The target is a pyridoxal-dependent decarboxylase domain protein from Rhabditida.

Target sequence: MEGYRKQINMLMDHAAYFTQRIKETEGYEMVVDSPEFLNICFWYIPSKLRKLDPAEKKARLEKIAPKNKAKMKERGTTMVGYQPDKQRPNFFRMIISNQAITREDLDFLIKEIVDIGESL

Starting minibinder: SEPTPEDREKLRMAAASYKSAIDGDGEEIAPEQLLDMARMLLDAAAYGGVSAEEVEEKLERLRALLPEHAEIYGRLIEKARRLREAQAEAERRR

The two are predicted to dock like this:
Amino acid sequence: MEGYRKQINMLMDHAAYFTQRIKETEGYEMVVDSPEFLNICFWYIPSKLRKLDPAEKKARLEKIAPKNKAKMKERGTTMVGYQPDKQRPNFFRMIISNQAITREDLDFLIKEIVDIGESL
Amino acid sequence: SEPTPEDREKLRMAAASYKSAIDGDGEEIAPEQLLDMARMLLDAAAYGGVSAEEVEEKLERLRALLPEHAEIYGRLIEKARRLREAQAEAERRR
């Protein structure tokens, strides 16, 4: 039991760190008020979309996560996915399951999503 | 050692996160990550964080999704079945 306790606590620490960094970074929004423990769902809203009326913003935001993920995959970044949803724009999904991930890896991911998202 | 109520809750929450990910579009998740989650689900079932029957169901889905890993998932499915039977037998003897 002690080994599994350590493993779960480490995954929780990474999830908390990632969630904090997402909430601190301009342009990100959480899909739900609180994260689903180790399954973190969020939007990145590029700056050019933030002042659009709701209908146009929703239509454009739906395409951000899929296009962003496609470009990240071309660069070799495969840690984050996206989730189709009929009622909400497509959102990013980060699943914390690897104990070897570092805070530096998470920071890189957050920056890469921003950089690519702003280029879309 | 015996899990505390806090340990069981954390295991349940972690299992719920991974079940949700597996129930989604598994094609968007790397095969190695899916295997990590599958092993964690089986461990959670051993400590009461998720039912062994449900873990068996998720493992069958993953085996179907990832035929190149079918032997590995076959072994995990067998472990889940043995755990389910052991737990069911223990309940009948109470």

All structures and outcomes described here come from computation, and none has been measured in an experiment.

What happens with A21M, in the binder's first helix? Predicted binding is weaker, and the starting design remains the running best. Alanine rests against the target's Ile95, and methionine keeps that contact while reaching target Asn39. Nearby, however, binder Tyr18 leaves Ile95 and binder Gln33 loses its hydrogen bond to target Ser97. The longer side chain may unsettle its neighbours, at a cost that new contacts around target Tyr4 do not repay.

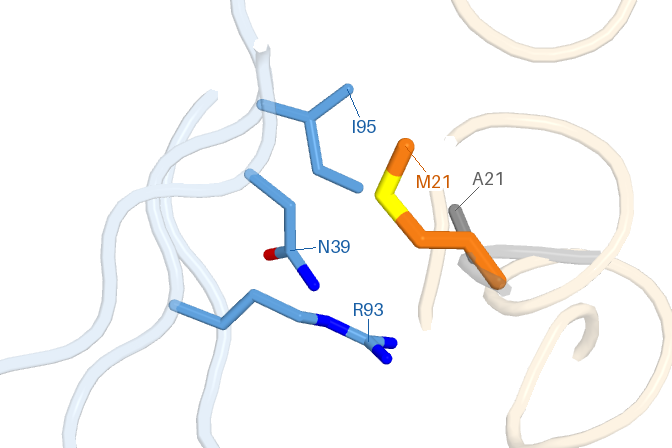
A21M beside target Asn39, Arg93 and Ile95, with the old side chain in gray, the new one in orange and the target's residues in blue. The close-ups each come from a single predicted structure, whose polar contacts are dashed; the text counts only contacts that most of the models share.

How does S20D fare, one position earlier? The replacement is predicted to be harmless but no help, and it is not kept. Serine only grazes the target's Glu36, Asn39 and Arg93. Aspartate brings a negative charge close to Glu36, and the lack of a clear penalty suggests that this edge of the interface can tolerate some repulsion.

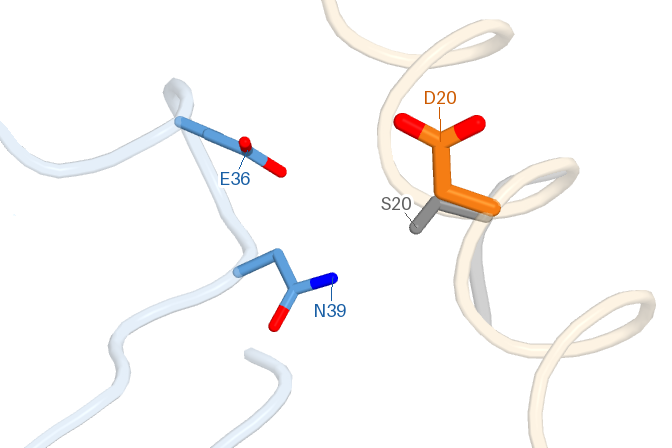
S20D with target Glu36 and Asn39.

What about I29M, in the loop between the binder's first two helices? This candidate scores about level with the running best, which stays in place. Isoleucine and methionine both lie against the target's Ile95, so a branched hydrophobic side chain and a flexible one seem to do the same job here.

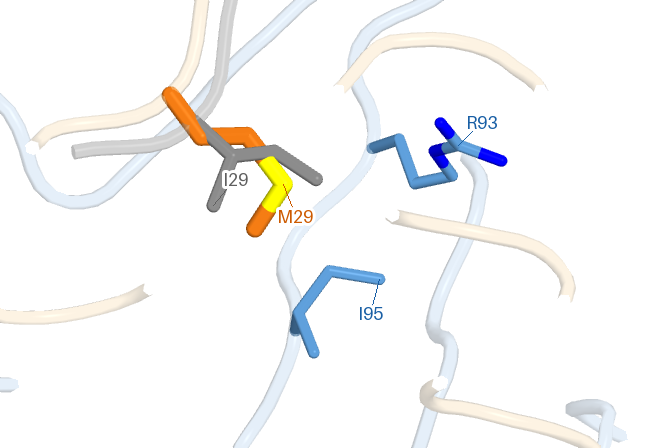
I29M with target Arg93 and Ile95.

Does D7E, near the start of the first helix, make a difference? It is predicted to boost binding, and the candidate becomes the running best. Glutamate keeps aspartate's salt bridge with the target's Arg5, though it no longer touches target Met1. The binder's Ser1 and the backbone of its Glu2 now form hydrogen bonds to Arg5 as well, while binder Lys10 and Leu11 slip away from target Ile8. The extra methylene may hold the arginine where the binder's N-terminus can also reach it.

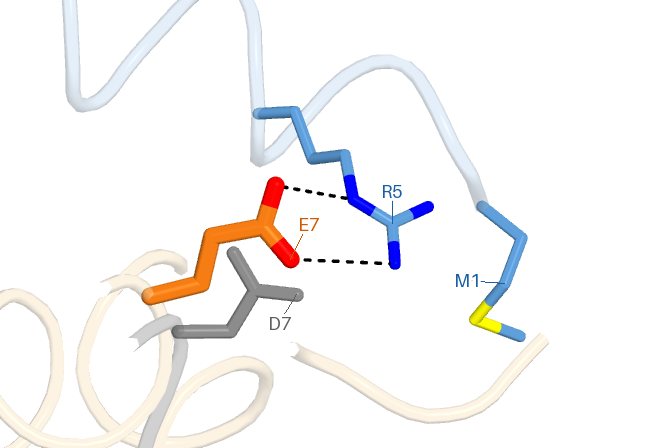
D7E with target Met1 and Arg5.

What does D43Y do in the second helix? Predicted binding is essentially unchanged, so aspartate stays. Both side chains lie against the target's Tyr4. With tyrosine in place, binder Met40 gains contact with Tyr4 while binder Leu11 and Tyr47 lose it, so the new ring appears to redistribute the packing without improving it.

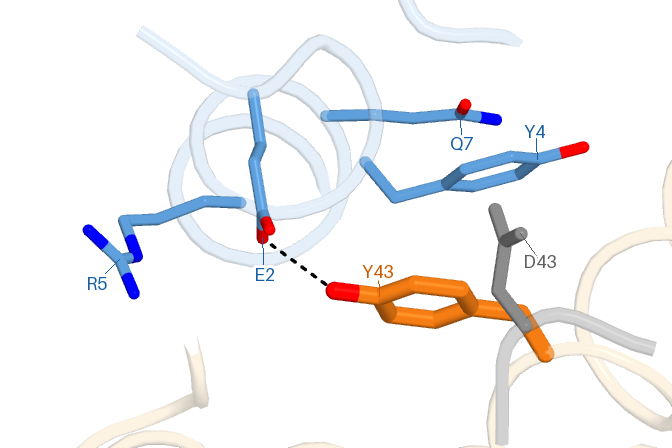
D43Y with target Glu2, Tyr4, Arg5 and Gln7.

Where does A14F, in the middle of the first helix, leave the design? It scores far below the running best and is dropped. Alanine touches the target's Phe37, and phenylalanine extends that contact to target Ile8 and Leu38. A ring among hydrophobic residues sounds attractive, and the added contacts do not explain the fall. One possibility is that the helix already sits too close to the target to accommodate the ring comfortably.

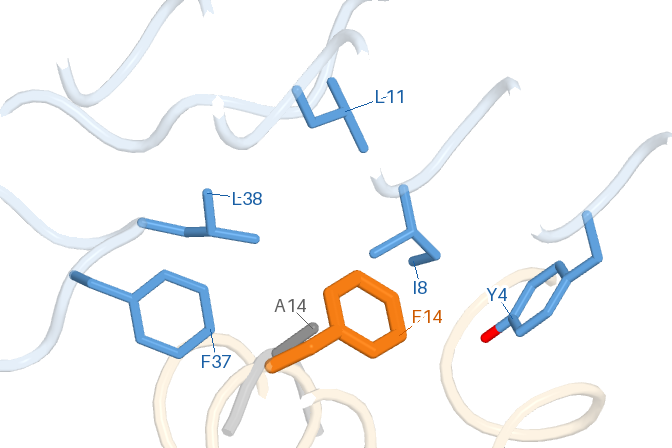
A14F with target Tyr4, Ile8, Leu11, Phe37 and Leu38.

And Y18R, a turn further along? The candidate is much less likely to bind, by the model, and is discarded. Tyrosine nestles against the target's Leu38, Ile95 and Ser97 and makes a hydrogen bond to the backbone of target Ile96. With arginine, the binder cannot be placed reliably on the target, so no new contacts can be described. A flexible, charged side chain is probably a poor substitute for a ring that covers hydrophobic surface and presents a hydroxyl at its tip.

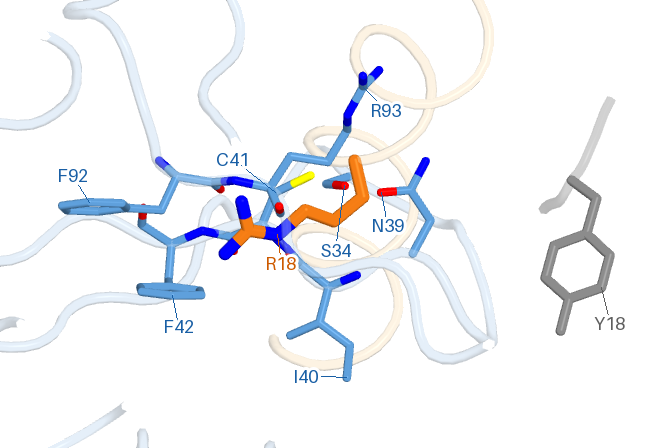
Y18R laid onto the earlier design's pose, with target Ser34, Asn39, Ile40, Cys41, Phe42, Phe92 and Arg93.

What follows from Q33R, in the second helix? Predicted binding is far weaker, and glutamine is retained. Its amide forms hydrogen bonds with the target's Ser97 and the backbone of target Ile95. Arginine keeps only the backbone bond, and binder Glu2 also lets go of target Arg5. An amide can both donate and accept hydrogen bonds, whereas arginine's side chain only donates, which may be why it fits less well.

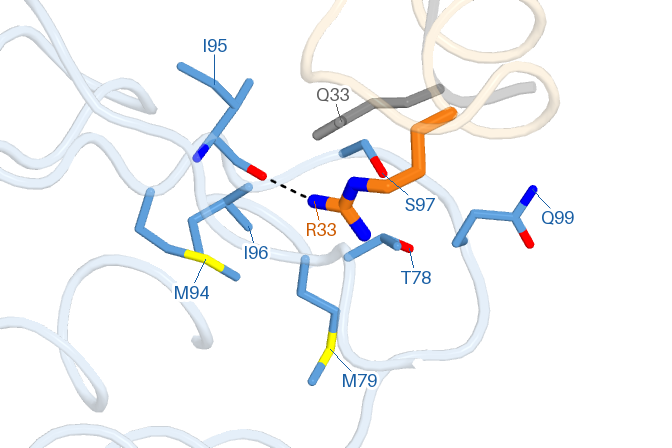
Q33R with target Thr78, Met79, Met94, Ile95, Ile96, Ser97 and Gln99.

Does L11I, an exchange of isomers in the first helix, matter? It is predicted to diminish binding and is not carried forward. Leucine touches the target's Tyr4, and isoleucine touches both Tyr4 and target Met1. Yet binder Ser1 and Glu2 lose their hydrogen bonds to target Arg5. Branching closer to the backbone may shift this end of the binder, trading those bonds for less useful contacts.

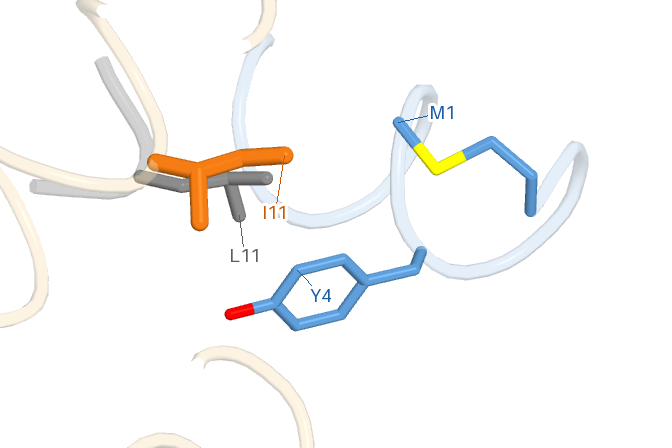
L11I with target Met1 and Tyr4.

How does the neighbouring replacement K10M turn out? It scores below the running best, so lysine stays. Lysine lies along the target's Met12 and forms a hydrogen bond with target Asn9. Methionine preserves the Met12 contact and adds target Phe37, but gives up the hydrogen bond. The position seems to want a charged, hydrogen-bonding tip as well as a hydrophobic stem.

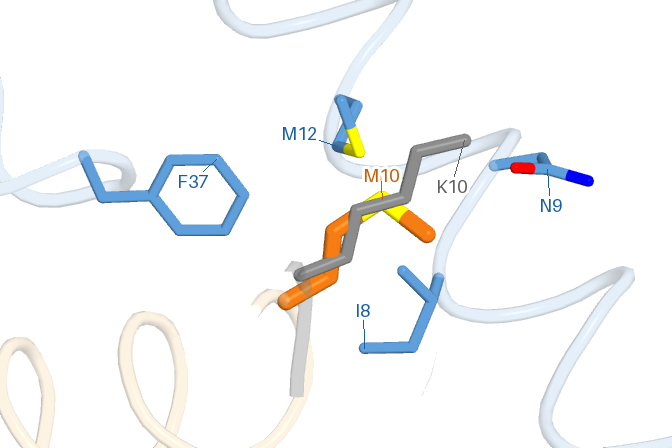
K10M with target Ile8, Asn9, Met12 and Phe37.

What if binder position 21 takes a charge, with A21E? The replacement is predicted to be harmful and is set aside. Glutamate keeps alanine's contact with the target's Ile95 and adds a hydrogen bond to target Asn39 and a salt bridge with target Arg93. Those contacts alone would not suggest a loss. Since methionine also falls short here, the simplest inference is that this spot favors a small side chain.

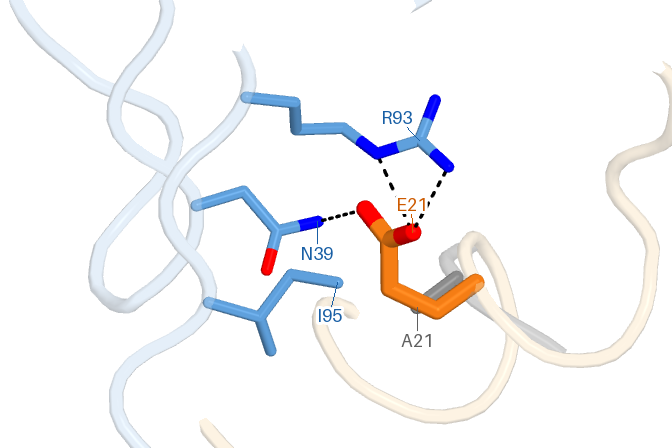
A21E with target Asn39, Arg93 and Ile95.

How does a ring fare at binder position 33, with Q33F? This candidate is less likely to bind, by the model, and the running best stands. Phenylalanine meets the target's Met79 and Asn98 but cannot make glutamine's hydrogen bonds to target Ile95 and Ser97. Binder Ile29 also loses touch with Ile95. Both replacements at position 33 give up the bond to Ser97, which suggests that the amide's particular hydrogen bonding matters.

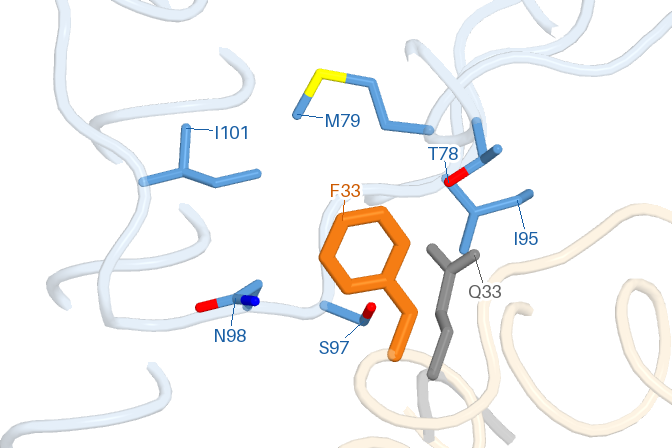
Q33F with target Thr78, Met79, Ile95, Ser97, Asn98 and Ile101.

What comes of M13I, back in the first helix? Predicted binding is stronger, and this candidate takes over as the running best, with D7E still in place. Methionine leans on the target's Phe37, whereas isoleucine turns to target Met12, and binder Leu11 regains contact with target Ile8. The more compact hydrophobic side chain may let the binder's helix settle better against the target's.

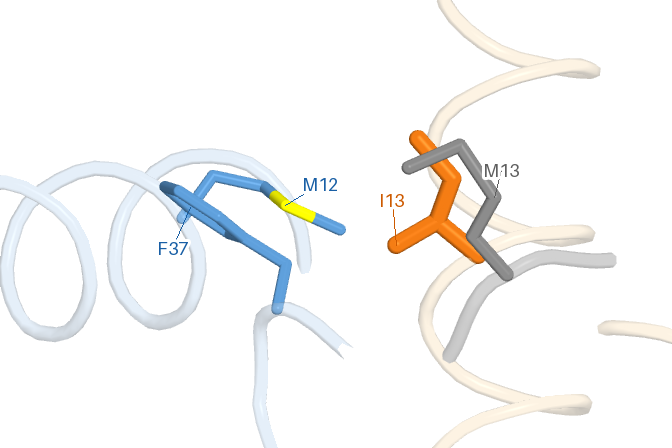
M13I with target Met12 and Phe37.

What is the effect of P3E, in the binder's N-terminal loop? It is predicted to diminish binding sharply, so proline remains. Neither residue does more than brush the target's Tyr4 and Arg5, and the contacts offer no explanation. Proline restricts the backbone, and it may help position the stretch of binder that reaches Arg5.

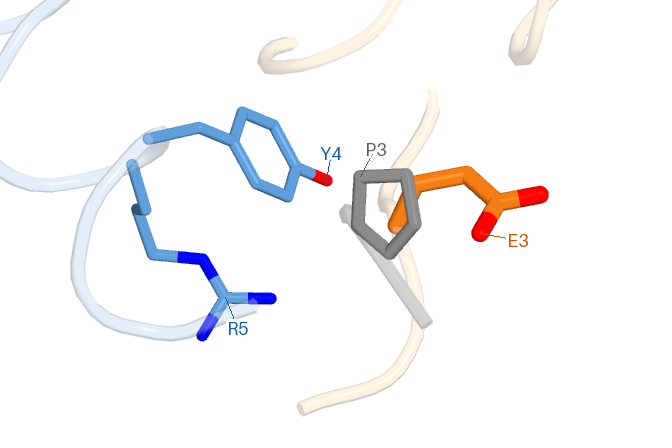
P3E with target Tyr4 and Arg5.

What happens when K10E reverses a charge in the first helix? The candidate scores far below the running best and is not kept. Lysine's hydrogen bond to the target's Asn9 and its packing against target Met12 both go, as glutamate makes only glancing contact with these residues and target Ile8. This fits the methionine result, since losing the hydrogen bond appears costly and losing the packing too appears costlier.

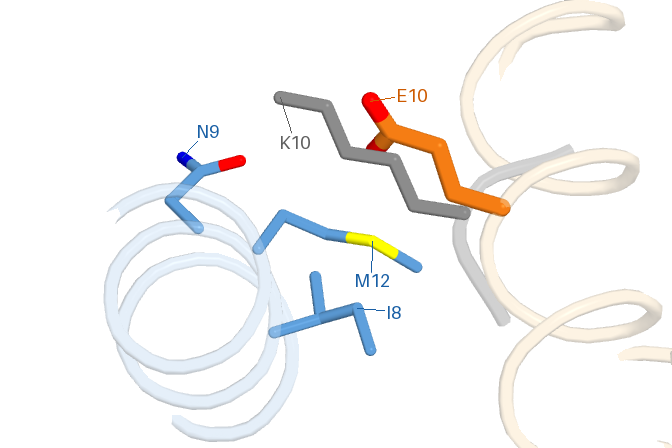
K10E with target Ile8, Asn9 and Met12.

How does the design respond to M37A, in the second helix? The replacement is predicted to be very harmful, and methionine stays. It covers the target's Ile95, whereas alanine scarcely reaches target Ser97. Binder Ile29 also leaves Ile95, binder Gln33 loses its bond to Ser97, and binder Leu11 leaves target Ile8. Although new contacts form elsewhere, removing this hydrophobic bulk seems to loosen the whole cluster around Ile95.

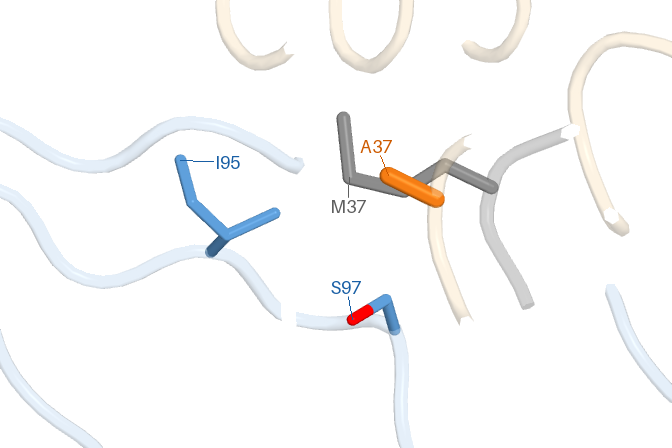
M37A with target Ile95 and Ser97.

And what of E9R, in the first helix? The candidate is more likely to bind, by the model, and becomes the running best. Neither glutamate nor arginine has a lasting contact with the target, but binder Lys10 now meets target Ile8 and binder Ile29 meets target Arg93. Any benefit is presumably indirect, perhaps through the binder's overall charge or the seating of its helix, and the contacts do not settle which.

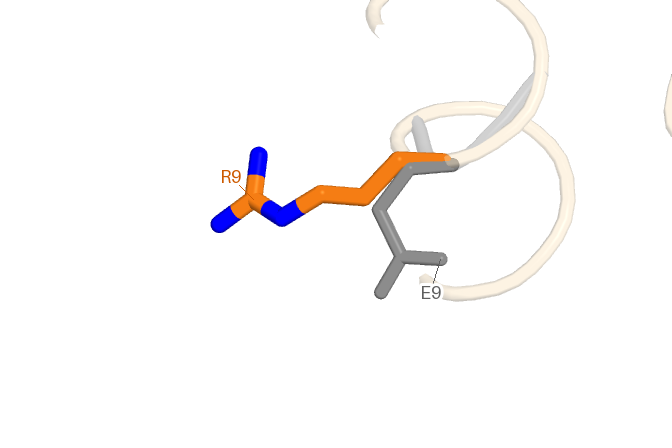
E9R, with no target residue close enough to be drawn.

The best design overall carries D7E, M13I and E9R. Its predicted binding is far stronger than that of the starting design, and its interface is modelled with confidence.

Final sequence: SEPTPEERRKLRIAAASYKSAIDGDGEEIAPEQLLDMARMLLDAAAYGGVSAEEVEEKLERLRALLPEHAEIYGRLIEKARRLREAQAEAERRR

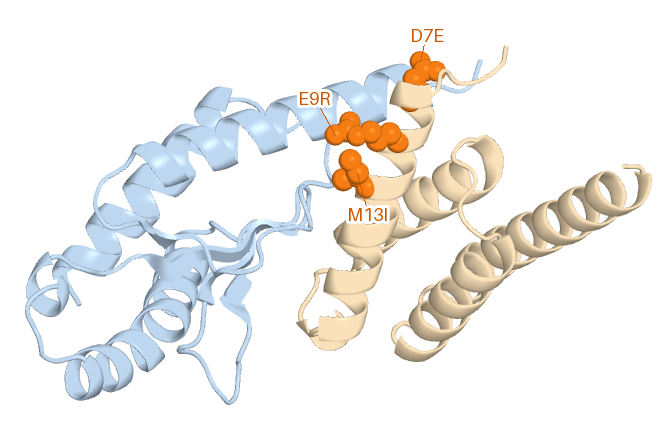
The whole final complex, with the target in pale blue, the binder in pale orange and the side chains that differ from the start as orange spheres.

What, then, does this target want from a binder? Around the target's Leu38, Ile95 and Ser97, the predictions favor tyrosine at binder position 18, glutamine's amide at 33 and the hydrophobic bulk of methionine at 37, with either isoleucine or methionine at 29. Along the target's N-terminal helix, they favor glutamate at binder position 7 to pair with target Arg5, lysine at 10 for target Asn9 and Met12, leucine at 11 against target Tyr4 and Ile8, and isoleucine at 13 against Met12. Proline at binder position 3 and arginine at 9 are also preferred, despite having little or no direct contact, while positions 20 and 43 tolerate the replacements tried.

The predictions argue against enlarging the binder's alanines at 14 and 21, shrinking its Met37, putting arginine at 18, or giving up the hydrogen bonds of its Lys10 and Gln33. Extra contacts alone are a poor guide here, and the favored designs keep the polar bonds to target Arg5, Asn9 and Ser97 with close, uncrowded packing between them.